User: The target is an RNA-binding protein from Actinomycetota: MTRRRAPRPAAEAFRVARDRVAPKTGLAAVQAAWSEALGERLAAVAKPVSERAGTLTVECVDGVWAQELDLMQEQLLGRLREELGERAPQALKFRVGRGA

The starting antibody Fv, with heavy (HC) and light (LC) chains each numbered sequentially, is: VH: DVQLQESGPSLVKPSQTLSLTCSVTGDSITSGLWSWIRKFPGNRLEYMGFVNSLGGAYYNPSLKSRISITRDTSKNQYYLDLNSVTTEDTATYYCANYPPEYWGQGTLVTVSA VL: DIVLTQSPATLSVTPGNSVSLSCRASQSIERNLHWYQQKSHESPRLLIKYATNSLSGIPSRFSGSGSGTDFTLSINSVETEDFGMYFCQQSDDLPVTFGGGTKLEIK

All structures and binding effects here are predictions, with no binder made or assayed.

What does HC p.Phe50Gly + LC p.Tyr50Pro do?

Model: HC Phe50 rests against the target's helical Val64, Glu68 and Leu71, and LC Tyr50 hydrogen-bonds to target Asp62. Replacing both is predicted to impair binding severely. No reliable binding pose emerges. Losing two aromatic rings probably removes much support, though the two mutations' effects cannot be separated.

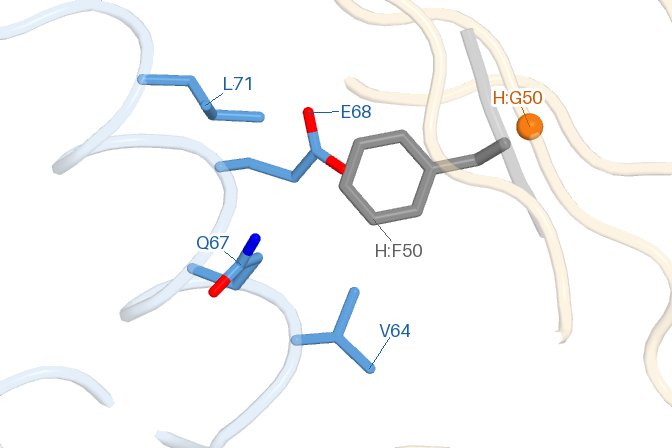
HC p.Phe50Gly is shown with the old side chain gray, the new residue orange, and target Val64, Gln67, Glu68 and Leu71 blue. Throughout, dashed lines are the polar contacts of just the one model drawn; the text follows the consensus of the predictions, so the two can differ.

User: What about HC p.Leu33Phe?

Model: HC Leu33, in CDR-H1, lies against target Trp65 and Glu68. Predicted affinity is essentially unchanged, so leucine stays. The ring also reaches target Leu42 and Met72, but the pose shifts and HC Tyr98 loses its hydrogen bond to target Asp62. Gains and losses may cancel.

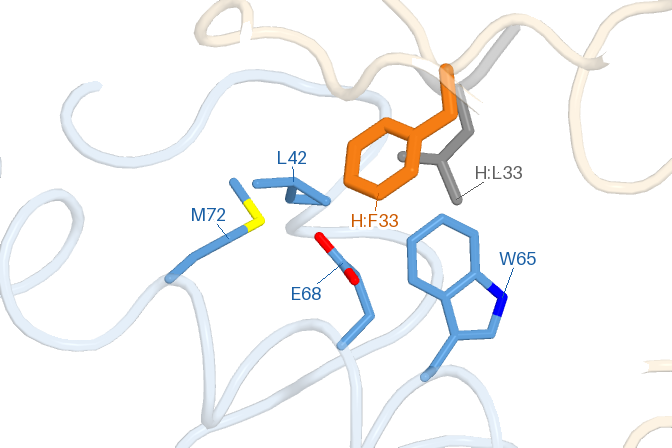
HC p.Leu33Phe appears with target Leu42, Trp65, Glu68 and Met72, the old binder overlaid on the new pose.

User: And LC p.Glu30Met + LC p.Ser91Asn?

Model: LC Glu30 forms a salt bridge with target Arg98, while LC Ser91 hydrogen-bonds to target Asp62 and, backbone to backbone, Gly63. The pair is expected to hurt badly. The antibody's placement becomes uncertain; lost charge pairing or crowding near target Asp62 could be responsible.

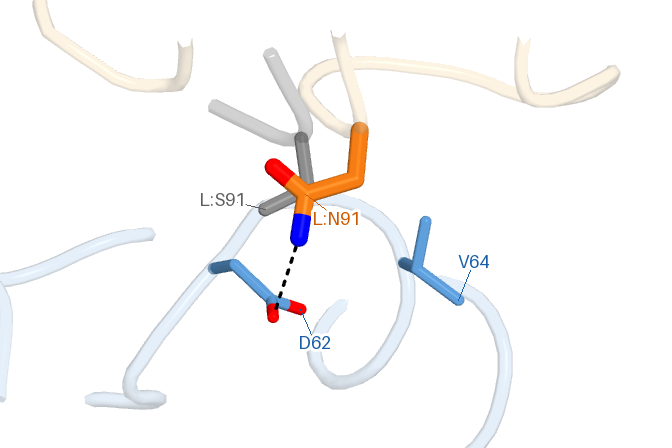
LC p.Ser91Asn is drawn with target Asp62 and Val64.

User: How does LC p.Val96Pro fare?

Model: LC Val96, in CDR-L3, only grazes target Val64. Predicted affinity is lower, with no dependable pose. Proline restricts the backbone and may distort a loop whose other residues grip the target.

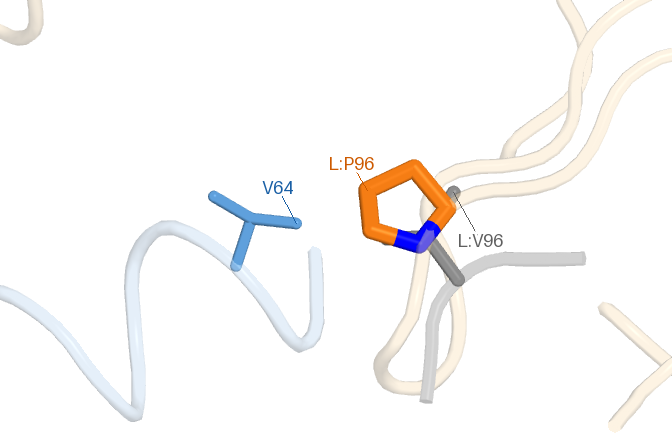
LC p.Val96Pro is shown beside target Val64.

User: What happens with HC p.Ser53Trp + LC p.Glu30His?

Model: HC Ser53 has no lasting target contact, and LC Glu30 pairs with target Arg98. The modelled interface holds about level, leaving the start as the running best. Tryptophan meets target Leu42, Trp65, Glu68, Leu69 and Met72, but histidine disengages, the pose moves, and LC Asp92 loses its backbone bond to target Gly63. New packing perhaps offsets lost polar contacts.

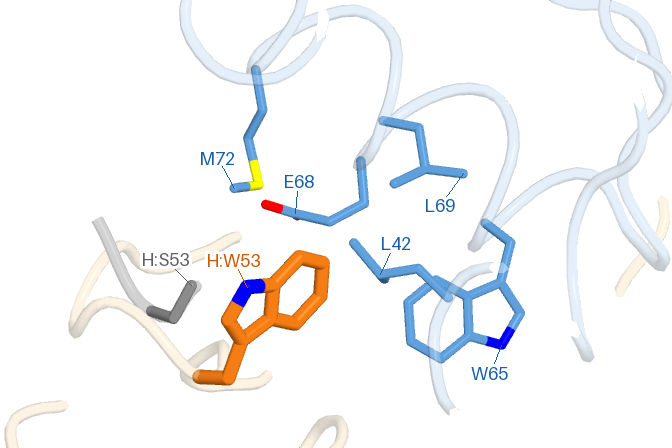
HC p.Ser53Trp appears among target Leu42, Trp65, Glu68, Leu69 and Met72.

User: And LC p.Ser28Gln?

Model: LC Ser28, in CDR-L1, just brushes target Arg98. The mutation is predicted to boost binding greatly, and this variant becomes the running best. Glutamine touches that arginine just as lightly, so the contacts don't explain the gain.

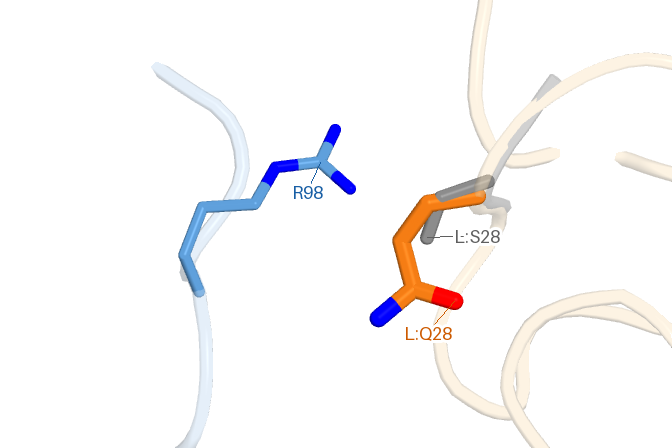
LC p.Ser28Gln is drawn with target Arg98.

User: What does HC p.Leu54Asn + LC p.Leu94Met do from there?

Model: HC Leu54 leans on target Met72 and Gln75, and LC Leu94 on target Gly63, Val64 and Gln67. The modelled interface improves, and both mutations carry forward. Asparagine only skims the old partners, methionine keeps its predecessor's contacts, and LC Asp92 loses its backbone bond to target Gly63. Flexible methionine may fit better, but neither mutation can be credited alone.

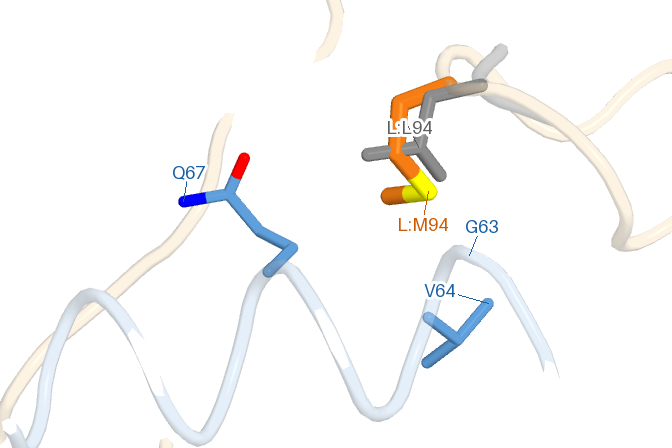
LC p.Leu94Met is shown with target Gly63, Val64 and Gln67.

User: How about HC p.Leu33Phe on this background?

Model: HC Leu33 still contacts target Trp65 and Glu68. The mutation is expected neither to help nor to hurt appreciably, and isn't kept. Phenylalanine adds target Val64 and CDR-L3 gains backbone bonds, but HC Phe50 loses target Val64 and HC Tyr98 loses target Asp62 and Trp65. Again, the larger ring seems to gain at its neighbours' expense.

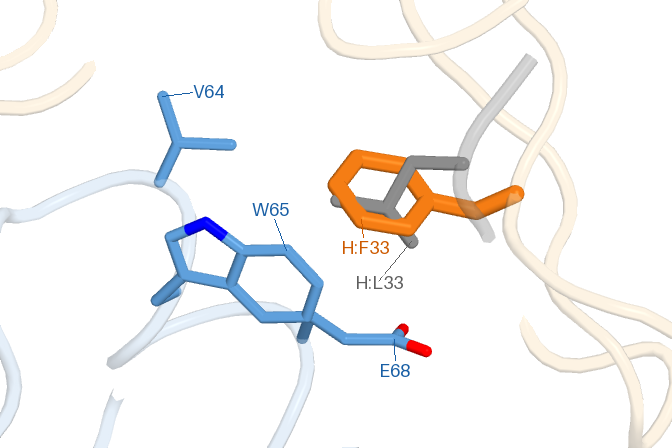
HC p.Leu33Phe appears with target Val64, Trp65 and Glu68.

User: And HC p.Gly32Ser + LC p.Glu30Asp?

Model: HC Gly32 has no consistent partner, while LC Glu30 now lies against target Arg98 and hydrogen-bonds to the backbone of target Gly99. Predicted affinity is higher, making this the running best. The shorter aspartate keeps only the hydrogen bond. Serine lightly touches target Arg41, the HC Ser31 backbone bonds to that arginine, and LC Asp92 regains target Gly63. These backbone bonds may underlie the pair's benefit.

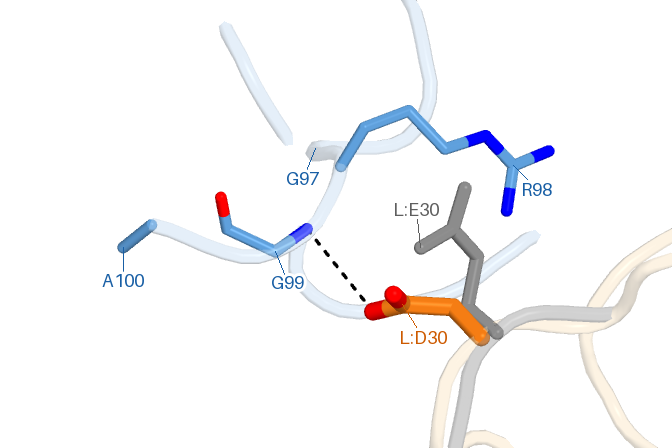
LC p.Glu30Asp is drawn with target Gly97, Arg98, Gly99 and Ala100.

User: What about HC p.Tyr98Leu?

Model: HC Tyr98, in CDR-H3, hydrogen-bonds to target Asp62 and presses against Val64 and Trp65. Leucine is predicted to diminish binding. It retains only target Val64, presumably because it lacks the hydroxyl and broad ring. A new salt bridge from LC Asp30 to target Arg98 apparently cannot compensate.

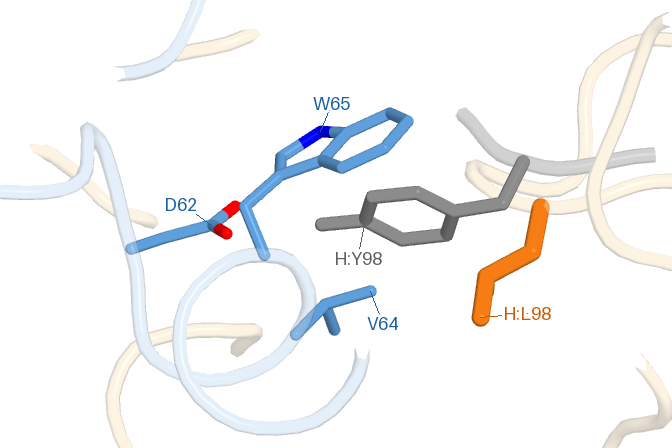
HC p.Tyr98Leu is shown with target Asp62, Val64 and Trp65.

User: How does LC p.Ser91Asn + LC p.Met94Phe compare?

Model: LC Ser91 bonds to target Asp62 and Gly63, and LC Met94 covers target Gly63, Val64 and Gln67. The modelled interface deteriorates sharply, leaving no trustworthy pose. Bulkier side chains may crowd CDR-L3. Both variants containing LC Asn91 fare badly, though neither isolates it.

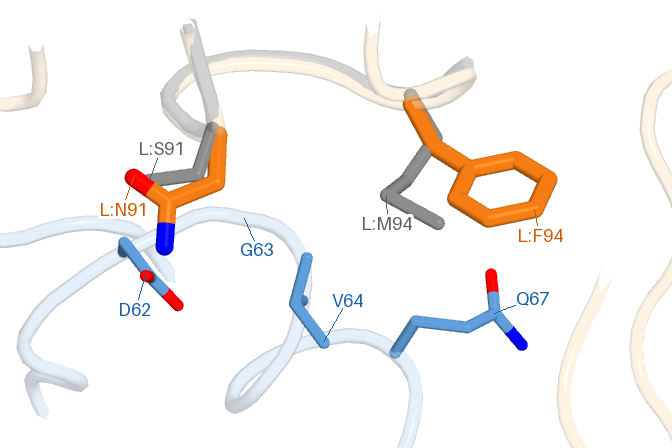
LC p.Ser91Asn + LC p.Met94Phe is overlaid on the earlier pose, with target Asp62, Gly63, Val64 and Gln67.

User: And LC p.Asp30Glu + LC p.Met94Asp?

Model: LC Asp30 bonds to the backbone of target Gly99, and LC Met94 sits over target Gly63, Val64 and Gln67. Predicted affinity is much lower. Glutamate restores the salt bridge to target Arg98, but LC Asp94 merely grazes target Gln67, and LC Asp92 loses target Gly63. A short, charged side chain probably suits this largely nonpolar patch poorly.

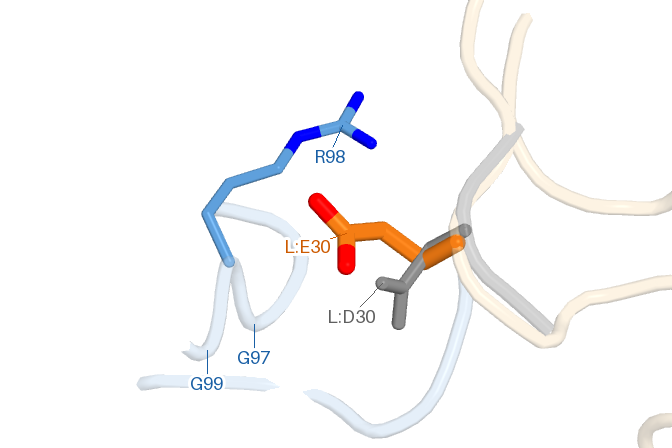
LC p.Asp30Glu appears with target Gly97, Arg98 and Gly99.

User: What does HC p.Leu33Tyr + LC p.Tyr50Lys do?

Model: HC Leu33 meets target Trp65 and Glu68, and LC Tyr50 both rests on and bonds to target Asp62. This variant is expected to hurt greatly, and it cannot be placed confidently. Lysine's complementary charge may be no substitute for a ring, or HC Tyr33 may crowd its neighbours.

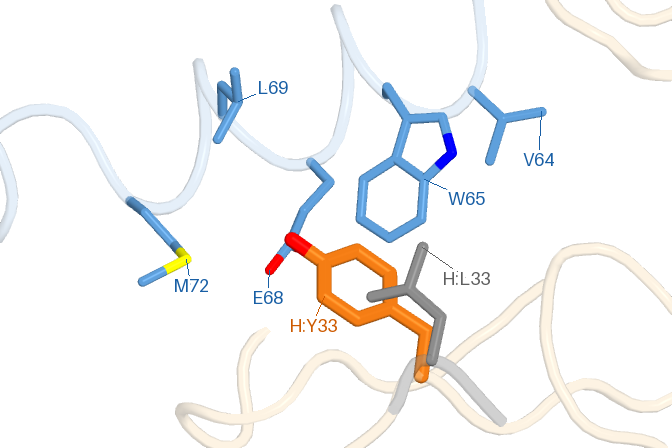
HC p.Leu33Tyr is overlaid on the earlier pose, with target Val64, Trp65, Glu68, Leu69 and Met72.

User: How about HC p.Ser32Gly + HC p.Tyr58Lys?

Model: HC Ser32 brushes target Arg41, and HC Tyr58 lies against target Gln67. The pair is predicted to impair binding heavily. Lysine hydrogen-bonds to that glutamine and reaches target Leu71, yet LC Met94 loses target Gly63 and Val64. The tyrosine ring may support nearby packing, though removing the serine could also matter.

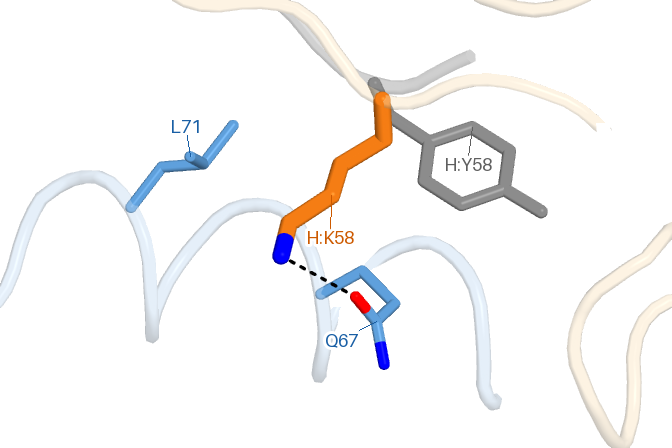
HC p.Tyr58Lys is drawn with target Gln67 and Leu71.

User: And HC p.Asn52Trp + HC p.Tyr98Arg?

Model: HC Asn52 hydrogen-bonds to target Glu68, and HC Tyr98 engages target Asp62, Val64 and Trp65. Predicted affinity is far lower, and the pose is uncertain. Tryptophan may be too large here, while arginine probably cannot reproduce tyrosine's packing.

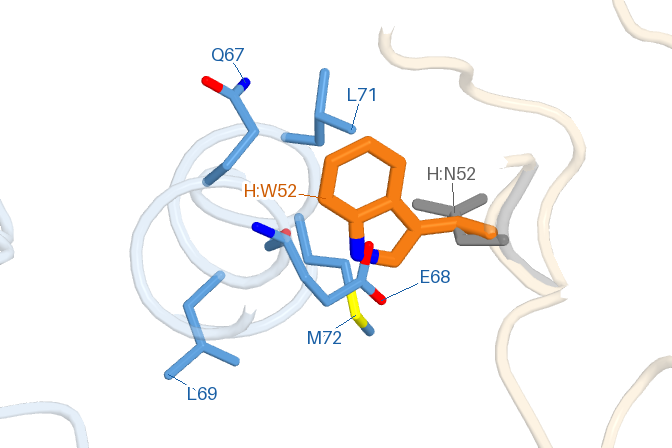
HC p.Asn52Trp is overlaid on the earlier pose, with target Gln67, Glu68, Leu69, Leu71 and Met72.

User: Which design is best overall?

Model: It carries HC p.Gly32Ser + HC p.Leu54Asn + LC p.Ser28Gln + LC p.Glu30Asp + LC p.Leu94Met. Its interface is confidently modelled, and its predicted affinity is much higher than the start's.

Its sequence is: VH: DVQLQESGPSLVKPSQTLSLTCSVTGDSITSSLWSWIRKFPGNRLEYMGFVNSNGGAYYNPSLKSRISITRDTSKNQYYLDLNSVTTEDTATYYCANYPPEYWGQGTLVTVSA VL: DIVLTQSPATLSVTPGNSVSLSCRASQQIDRNLHWYQQKSHESPRLLIKYATNSLSGIPSRFSGSGSGTDFTLSINSVETEDFGMYFCQQSDDMPVTFGGGTKLEIK

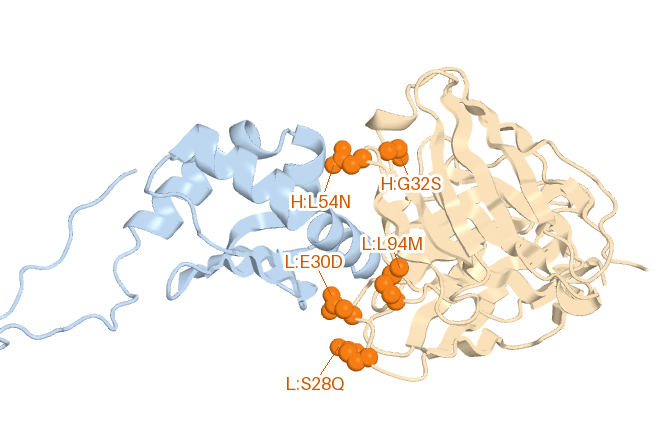
The whole complex shows the target pale blue, the binder pale orange, and side chains differing from the start as orange spheres.

User: What does this target want from a binder?

Model: The predictions favor hydroxyl groups around target Asp62, from HC Tyr98, LC Tyr50 and a small LC Ser91. LC Ser91 and LC Asp92 add backbone bonds to target Gly63, and the latter pairs with target Arg98. Along the target helix from Val64 to Leu71, they favor aromatic HC Phe50 and HC Tyr58, nonpolar HC Leu33 and LC Met94, and a compact, polar HC Asn52 facing target Glu68.

At the edges, they favor LC Gln28, for unclear reasons, and HC Ser32 together with LC Asp30. Extra bulk at HC position 33 brings no predicted gain. They disfavor replacing HC Tyr98 or putting proline at LC position 96. On the weaker evidence of paired mutations, they also disfavor removing the other interface aromatics, enlarging LC Ser91 or HC Asn52, and placing an acidic side chain at LC position 94.